# Sequence edits in a minibinder against a CheX-like protein

The target is a chemotaxis phosphatase CheX-like domain-containing protein from Desulfovibrionaceae.

Target sequence: MTEQLDLKAFLDALATRTRAFFAEELGIAVKEPLYHFDDVQKLDLRHLTAILSATGQLKLYLAYSFDAALIEAAFAAYTADLDIAEDERDDAIQETAGDIINIIVGNALADVAATGRAIALSPPIILTEAKSVMRHRGAKFASAELAAATGSLAIHLIGPGELFDDALEYVKE

Starting minibinder sequence: MSLYDLIDVEIEIEEIERDEDGNITYLELRVTISDDGGSVLAFEIDKYFKNDEEAEKFLRKLERIIRYLMNFILFIQDYEYR

Structure prediction before any mutation:
Amino acid sequence: MTEQLDLKAFLDALATRTRAFFAEELGIAVKEPLYHFDDVQKLDLRHLTAILSATGQLKLYLAYSFDAALIEAAFAAYTADLDIAEDERDDAIQETAGDIINIIVGNALADVAATGRAIALSPPIILTEAKSVMRHRGAKFASAELAAATGSLAIHLIGPGELFDDALEYVKE
Amino acid sequence: MSLYDLIDVEIEIEEIERDEDGNITYLELRVTISDDGGSVLAFEIDKYFKNDEEAEKFLRKLERIIRYLMNFILFIQDYEYR
């Protein structure tokens, strides 16, 4: 058995750090996460999706997907002291999403790194044009949904199914 | 052997809409990324365009996205060989 990332701990750390960052840095209260480990083939994406790739012994994608109203509220809070031109607003929102996610994911990695190999992450790709992501044979999804007054976001882990069966759910048959 | 020899990116056009002058006004794509073990993920992407300038900007963005994803997969594969 190769040494493996604890995906359950990582997803929990991501959700916890997301809630903390939104509440403490942005002033946006976020409810307790709802976790989904269903064996689905397709995830519908929200308005803005940031995708990061994990590096290590695993091929793991990480996606943050935001309702429009929520990422716009985060943008307004994050850039409150900045004068951003209206014609630069869409680019600034995407940059804000990238910045926020880099901070949150970096903190979550620090929370889990003490017990295993560190995960190195790529810079995020920001997509507002992506409407879904589909898994192929051997890959699975695990998700956390977090709701705020202005809308919700989802955190998706996408990777090899064997890891998800062992790490996220210890269902014995 | 090029590092890209181990990664395959397939782009399928699912739908194209055009105006009366033949300019593309809507494009729906499926981007599939594969390694030597098979397909890993597919993304469904769509975009409406008001004019040719928007279409050109999107195509340049799409190229950067694909290159980024190819480089990431190559980085993962290089790490796994260590």
């Amino acid at each position: 058995m190769t040494e493996q990332l604890d995906l359950k701990a990582f997803l929990d750390a991501l959700a916890t750090r997301t809630r903390a960052f939104f509440a403490e840095e942005l002033g946006i209260a976020v409810k307790e996460p709802l976790y989904h480990f269903d064996d689905v083939q397709k995830l519908d994406l929200r308005h803005l999706t940031a995708i990061l790739s994990a590096t290590g012994q695993l091929k793991l994608y990480l996606a943050y997907s935001f309702d429009a109203a929520l990422i716009e509220a985060a943008f307004a809070a994050y850039t409150a002291d900045l004068d951003i031109a209206e014609d630069e607003r869409d680019d600034a929102i995407q940059e804000t999403a990238g910045d926020i996610i880099n901070i949150i994911v970096g903190n979550a990695l620090a929370d889990v790194a003490a017990t295993g190999r560190a995960i190195a992450l790529s810079p995020p790709i920001i997509l507002t044009e992506a409407k879904s992501v589909m898994r192929h044979r051997g890959a699975k999804f695990a998700s956390a949904e977090l709701a705020a007054a202005t809308g919700s976001l989802a955190i998706h882990l996408i990777g090899p199914g064997e890891l998800f069966d062992d790490a996220l759910e210890y269902v014995k048959e | 052997m090029s590092l890209y020899d181990l990664i395959d990116v397939e782009i399928e056009i699912e739908e194209i809409e055009r105006d009366e002058d033949g300019n593309i006004t809507y494009l729906e794509l499926r981007v599939t990324i594969s390694d030597d073990g098979g397909s890993v993920l597919a993304f469904e992407i769509d975009k409406y365009f008001k004019n040719d300038e928007e279409a050109e900007k999107f195509l340049r963005k799409l190229e950067r996205i694909i290159r980024y994803l190819m480089n990431f997969i190559l980085f993962i594969q290089d790490y796994e060989y260590r």

All structures and binding changes described here are computational predictions, not experimental observations.

## 1. Y68D

The helix edit Y68D leaves predicted affinity about level with that of the parent, the best design so far, and is not kept. Y68 hydrogen-bonds to target S122 and the P123 backbone and packs against I125. Aspartate retains only the packing, suggesting that those bonds are dispensable.

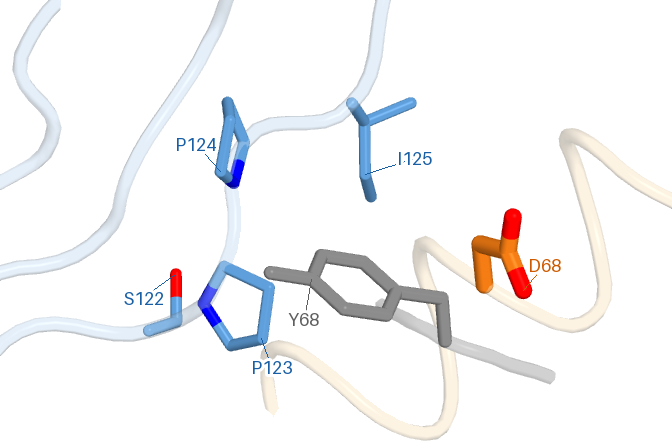
Y68D beside target S122, P123, P124 and I125, with the old side chain gray, the new one orange and target residues blue. In every panel, a dashed line is a polar contact in that particular model; the text counts only contacts that most of the models share.

## 2. Y79H

With Y79H, predicted affinity is essentially unchanged, and the parent stays. This loop tyrosine has no persistent target contact to lose, although the mutant's placement is too uncertain to show what histidine does.

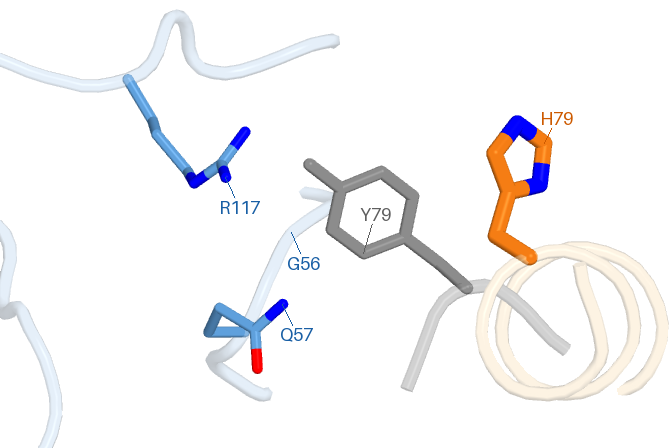
Y79H, overlaid on the parent's pose, with target G56, Q57 and R117.

## 3. F58H and F72T

Combining F58H and F72T gives lower predicted affinity, so both are dropped. In the parent's helix, F58 rests against target E129 and F72 against target Y61. Smaller, more polar side chains may weaken this packing, but the mutant cannot be positioned reliably and neither edit is isolated.

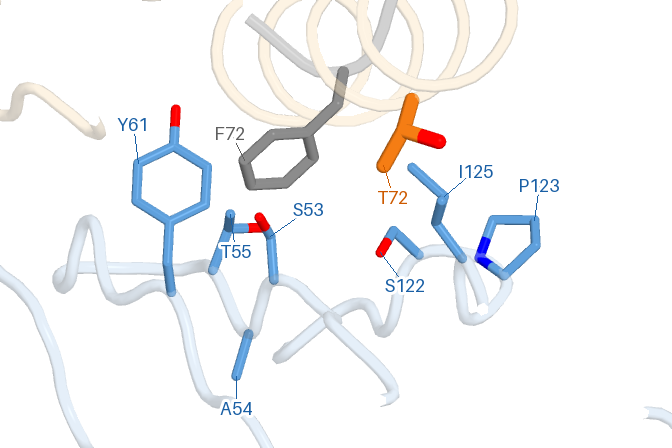
F72T among target S53, T55, Y61 and I125.

## 4. A42L and E44Y

The mutant carrying A42L and E44Y has lower predicted affinity and is discarded. Both positions lie on the binder's third strand, which pairs with the target backbone: A42 with M134, and E44 with K131 and S132. E44 also forms a salt bridge with target K42, which tyrosine cannot reproduce. That loss is a plausible cause, though the mutant's binding mode is unresolved.

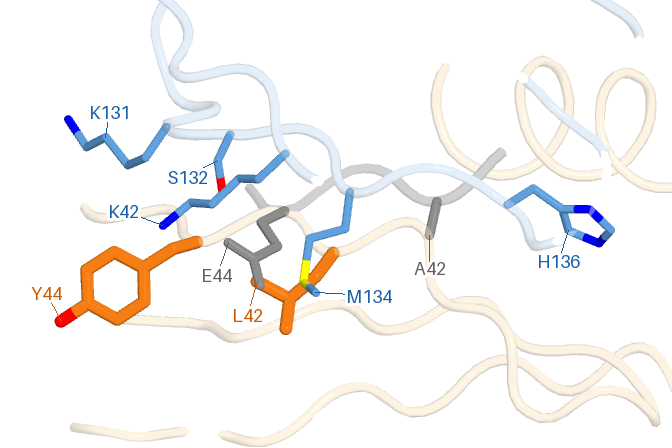
A42L and E44Y with target K42, K131, S132, M134 and H136.

## 5. Y79F and E80D

Y79F and E80D together make little difference to predicted affinity and are not adopted. Both are conservative changes to loop residues that do not steadily touch the target in the parent. How the mutant sits is uncertain.

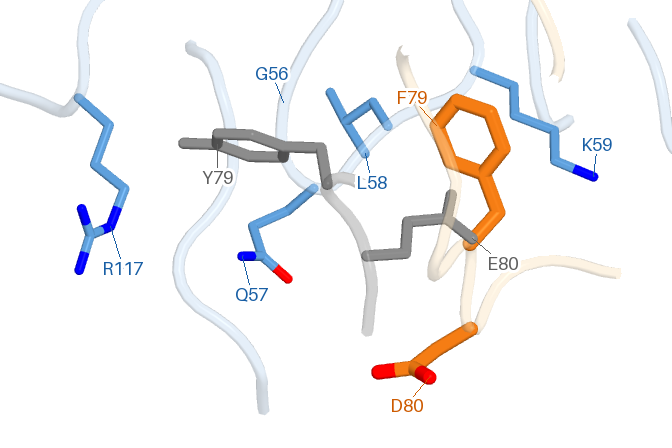
Y79F and E80D, overlaid on the parent's pose, with target Q57, K59 and R117.

## 6. F72M and I76A

With F72M and I76A in the helix, predicted affinity is much higher, and this mutant becomes the parent. F72 packs only against target Y61, whereas M72 reaches I51, L52, S53, Y61 and I125. I76 has no stable contact, and A76 just grazes target S53, T55, K59 and Y61.

The binder also shifts, bringing its R30 and A42 against target M134 and its F43 against L127. Flexible methionine and compact alanine may together let the helix settle onto the target's sheet, but their contributions cannot be separated.

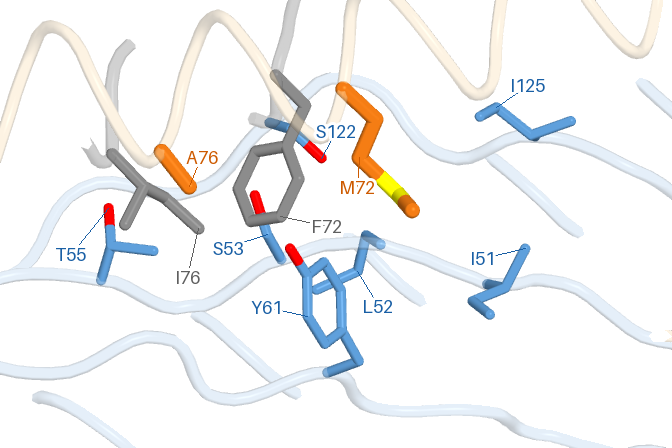
F72M and I76A with target I51, L52, S53, Y61 and I125.

## 7. E44D and M72Q

Predicted affinity is far lower with E44D and M72Q, and neither is retained. Aspartate shortens the side chain that reaches target K42, while glutamine puts a polar amide where methionine meets target I51 and I125. Either could be costly, and no dependable model of the complex distinguishes them.

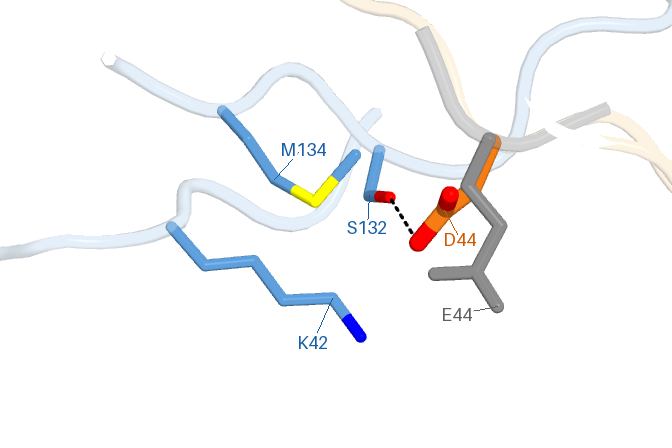
E44D with target K42, S132 and M134.

## 8. A76L

A76L alone yields lower predicted affinity, so alanine stays. Leucine turns a glancing contact into packing against target S53, K59, L60 and Y61, with a backbone hydrogen bond to T55. The added contacts do not pay off, perhaps because bulk here hinders the helix's close approach.

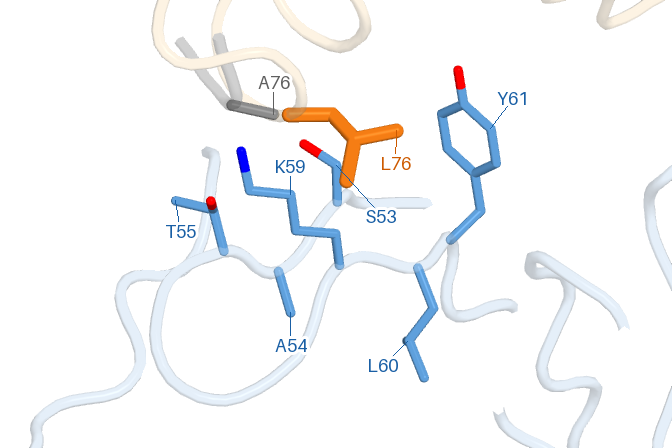
A76L with target S53, T55, K59, L60 and Y61.

## 9. D35N and A76L

When D35N accompanies A76L, predicted affinity is much lower, and the parent stands. L76 packs against target S53 and Y61. The drop exceeds that of A76L alone, implicating the loop edit, but neither D35 nor N35 holds a target contact that would explain it.

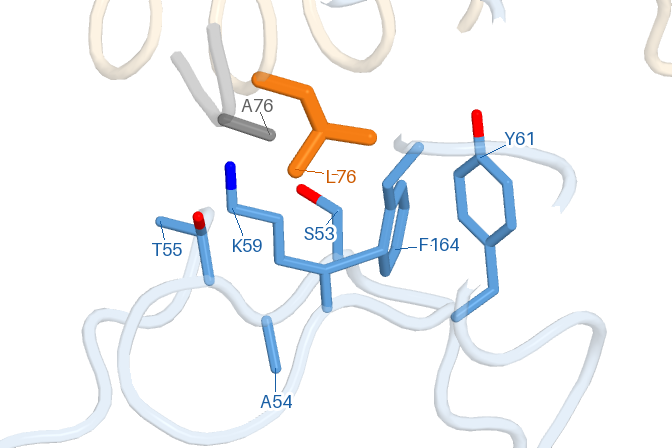
A76L with target S53, K59, Y61 and F164.

## 10. L41F and A76L

Pairing L41F with A76L makes predicted affinity far lower, and the pair is set aside. On the binder's third strand, L41 touches target Y61 and I158, while phenylalanine keeps only Y61. L76 meets target T55, K59 and Y61, and binder E80 gains a salt bridge to K59. Since A76L alone costs less, the ring at 41 probably fits poorly.

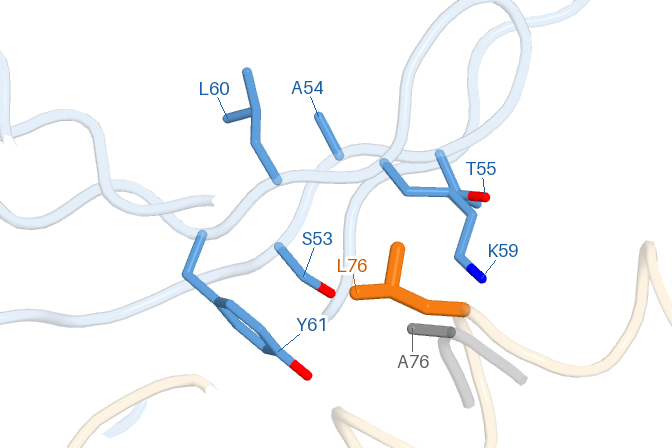
A76L with target T55, K59, L60 and Y61.

## 11. K61Y and I73N

The helix edits K61Y and I73N give much lower predicted affinity and are not carried forward. Binder K61 hydrogen-bonds to target T128 and forms a salt bridge with E129, while I73 packs on target Y61. The edits remove a complementary charge and a hydrophobic side chain. Either may matter, as the mutant's orientation remains in doubt.

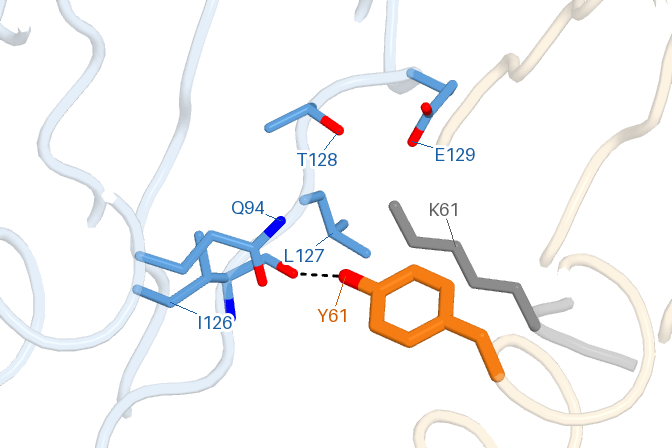
K61Y with target Q94, L127, T128 and E129.

## 12. D35N and L69M

For D35N with L69M, predicted affinity is far lower, leaving the parent in place. L69 packs from the helix onto target I125, a contact methionine does not sustain. Binder position 35 again makes no steady contact, yet D35N has now appeared in two large losses, so L69M cannot take sole blame.

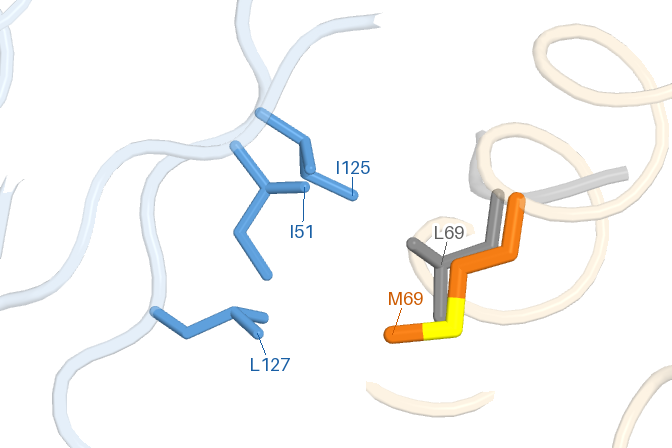
L69M with target I51, I125 and L127.

## 13. A42S

A42S gives higher predicted affinity and joins the parent. Serine preserves alanine's backbone pairing and packing with target M134 and adds a hydrogen bond to target H136. A small hydroxyl group seems to suit this site, reaching a polar partner without disturbing the paired strands.

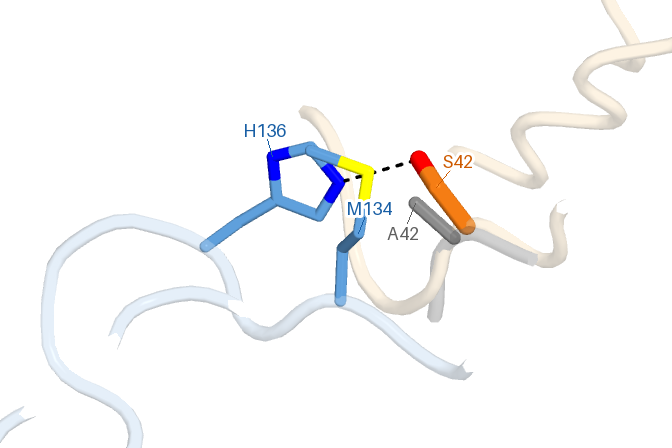
A42S with target M134 and H136.

## 14. Y68H and A76R

With Y68H and A76R, predicted affinity is lower, and the parent is unchanged. Histidine, like the parent's tyrosine, packs on target I125. Arginine extends alanine's contact with target Y61 to S53 and T55 and adds a hydrogen bond to Y61. Binder E80 pairs with target K59, but binder L41 loses I158. Bulk at 76 is again a suspect, though it is not isolated here.

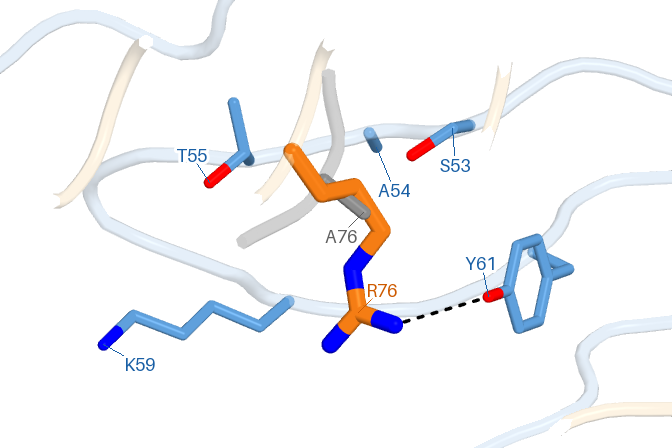
A76R with target S53, T55, K59 and Y61.

## 15. V40L and M72Y

The V40L and M72Y mutant has much lower predicted affinity and is dropped. Tyrosine only brushes target P123, forfeiting methionine's broad packing and backbone hydrogen bond to S53. Strand position 40 trades packing on target Y61 for backbone pairing with H136. The binder shifts, and despite some new contacts it loses packing on target M134 and the salt bridge from its E28 to K131. The rigid ring may not fit where methionine does, though V40L could contribute.

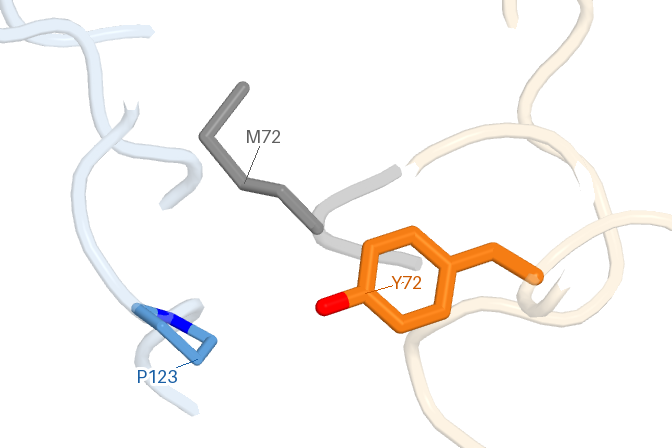
M72Y with target P123, the parent overlaid on the mutant's pose.

## 16. S39Y

Predicted affinity is far lower after S39Y, so serine remains. This loop residue leaves target H136 and, as tyrosine, packs against target K59, Y61 and P160. Binder V40 moves from Y61 to H136, R30 loses target M134, and M72 loses its bond to S53. The large side chain appears to rearrange the loop at the expense of existing contacts.

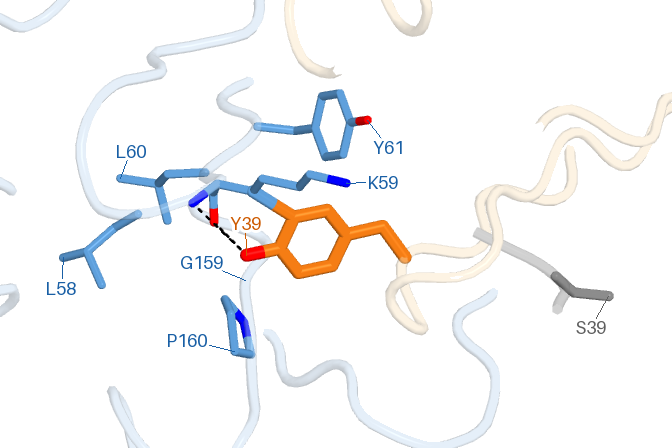
S39Y with target K59, Y61 and P160, the parent overlaid on the mutant's pose.

## 17. K61Y and A76E

K61Y combined with A76E leaves predicted affinity much lower, and neither is kept. Tyrosine still touches target T128 and E129 but cannot form lysine's salt bridge. Glutamate replaces alanine's packing on target Y61 with hydrogen bonds to S53 and T55 and a salt bridge to K59. Meanwhile, binder M72 loses target I51, and binder R30 and S42 stop packing on M134. The new contacts apparently fail to compensate.

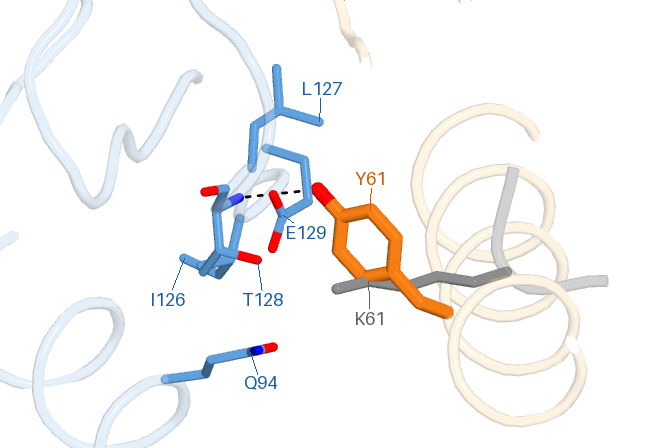
K61Y with target Q94, I126, T128 and E129.

## 18. G37E and Y68K

With G37E and Y68K, predicted affinity is higher, and both are carried forward. Where glycine has no lasting contact, E37 forms a salt bridge with target R137. Binder D35 also pairs with that arginine, and S39 gains a backbone hydrogen bond to it. K68 keeps tyrosine's packing on target I125. The acidic loop is the likelier source of the gain, but neither edit is tested alone.

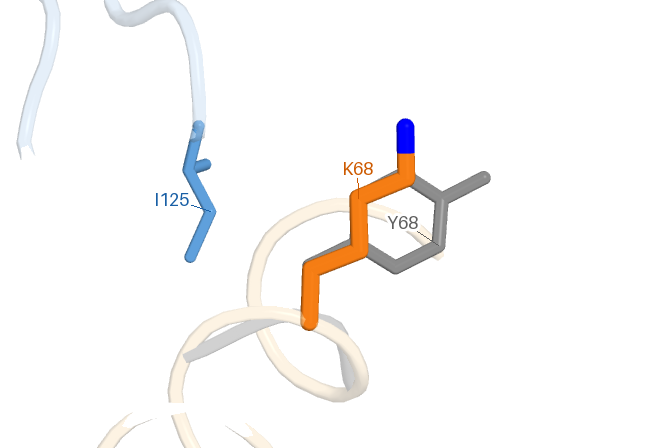
Y68K with target I125.

## The best design and what the target favors

The best design carries G37E, A42S, Y68K, F72M and I76A, and its predicted affinity is much higher than that of the starting minibinder. Its interface is modelled with confidence.

Final sequence: MSLYDLIDVEIEIEEIERDEDGNITYLELRVTISDDEGSVLSFEIDKYFKNDEEAEKFLRKLERIIRKLMNMILFAQDYEYR

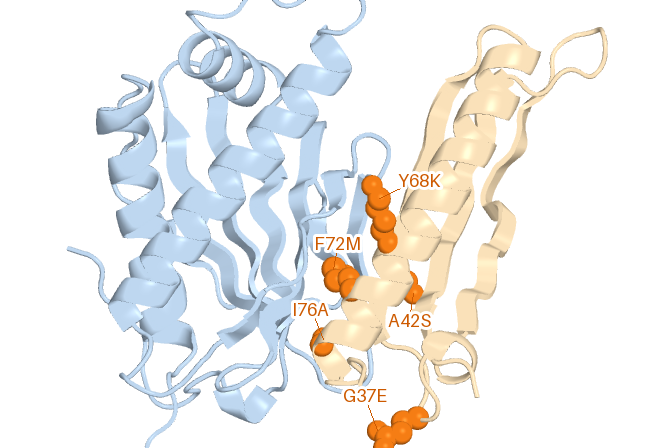
The final complex, with the target pale blue, the binder pale orange and side chains that differ from the start as orange spheres.

The predictions favor a binder strand, positions 42 to 46, paired with the target backbone between E129 and M134. Binder S42 adds a hydrogen bond to target H136, while L41 and F43 supply hydrophobic packing against I158 and I51, respectively. On the helix, they favor flexible, nonpolar methionine at 72 together with small alanine at 76, flanked by L69 on target I125 and I73 on target Y61. Position 68 appears tolerant of either charge.

Complementary charges surround this core in the preferred design: binder E44 meets target K42, E28 meets K131, K61 meets E129, and D35 and E37 meet R137, although none is tested in isolation.

The clearest things to avoid are leucine at binder position 76 and tyrosine at 39. Combined edits also argue against other large residues at 76, polar or aromatic replacements at 72, phenylalanine at 41, and changes to D35, E44 or K61. Extra contacts at one position often accompany lower predicted affinity, so the fit of the whole interface seems to matter more.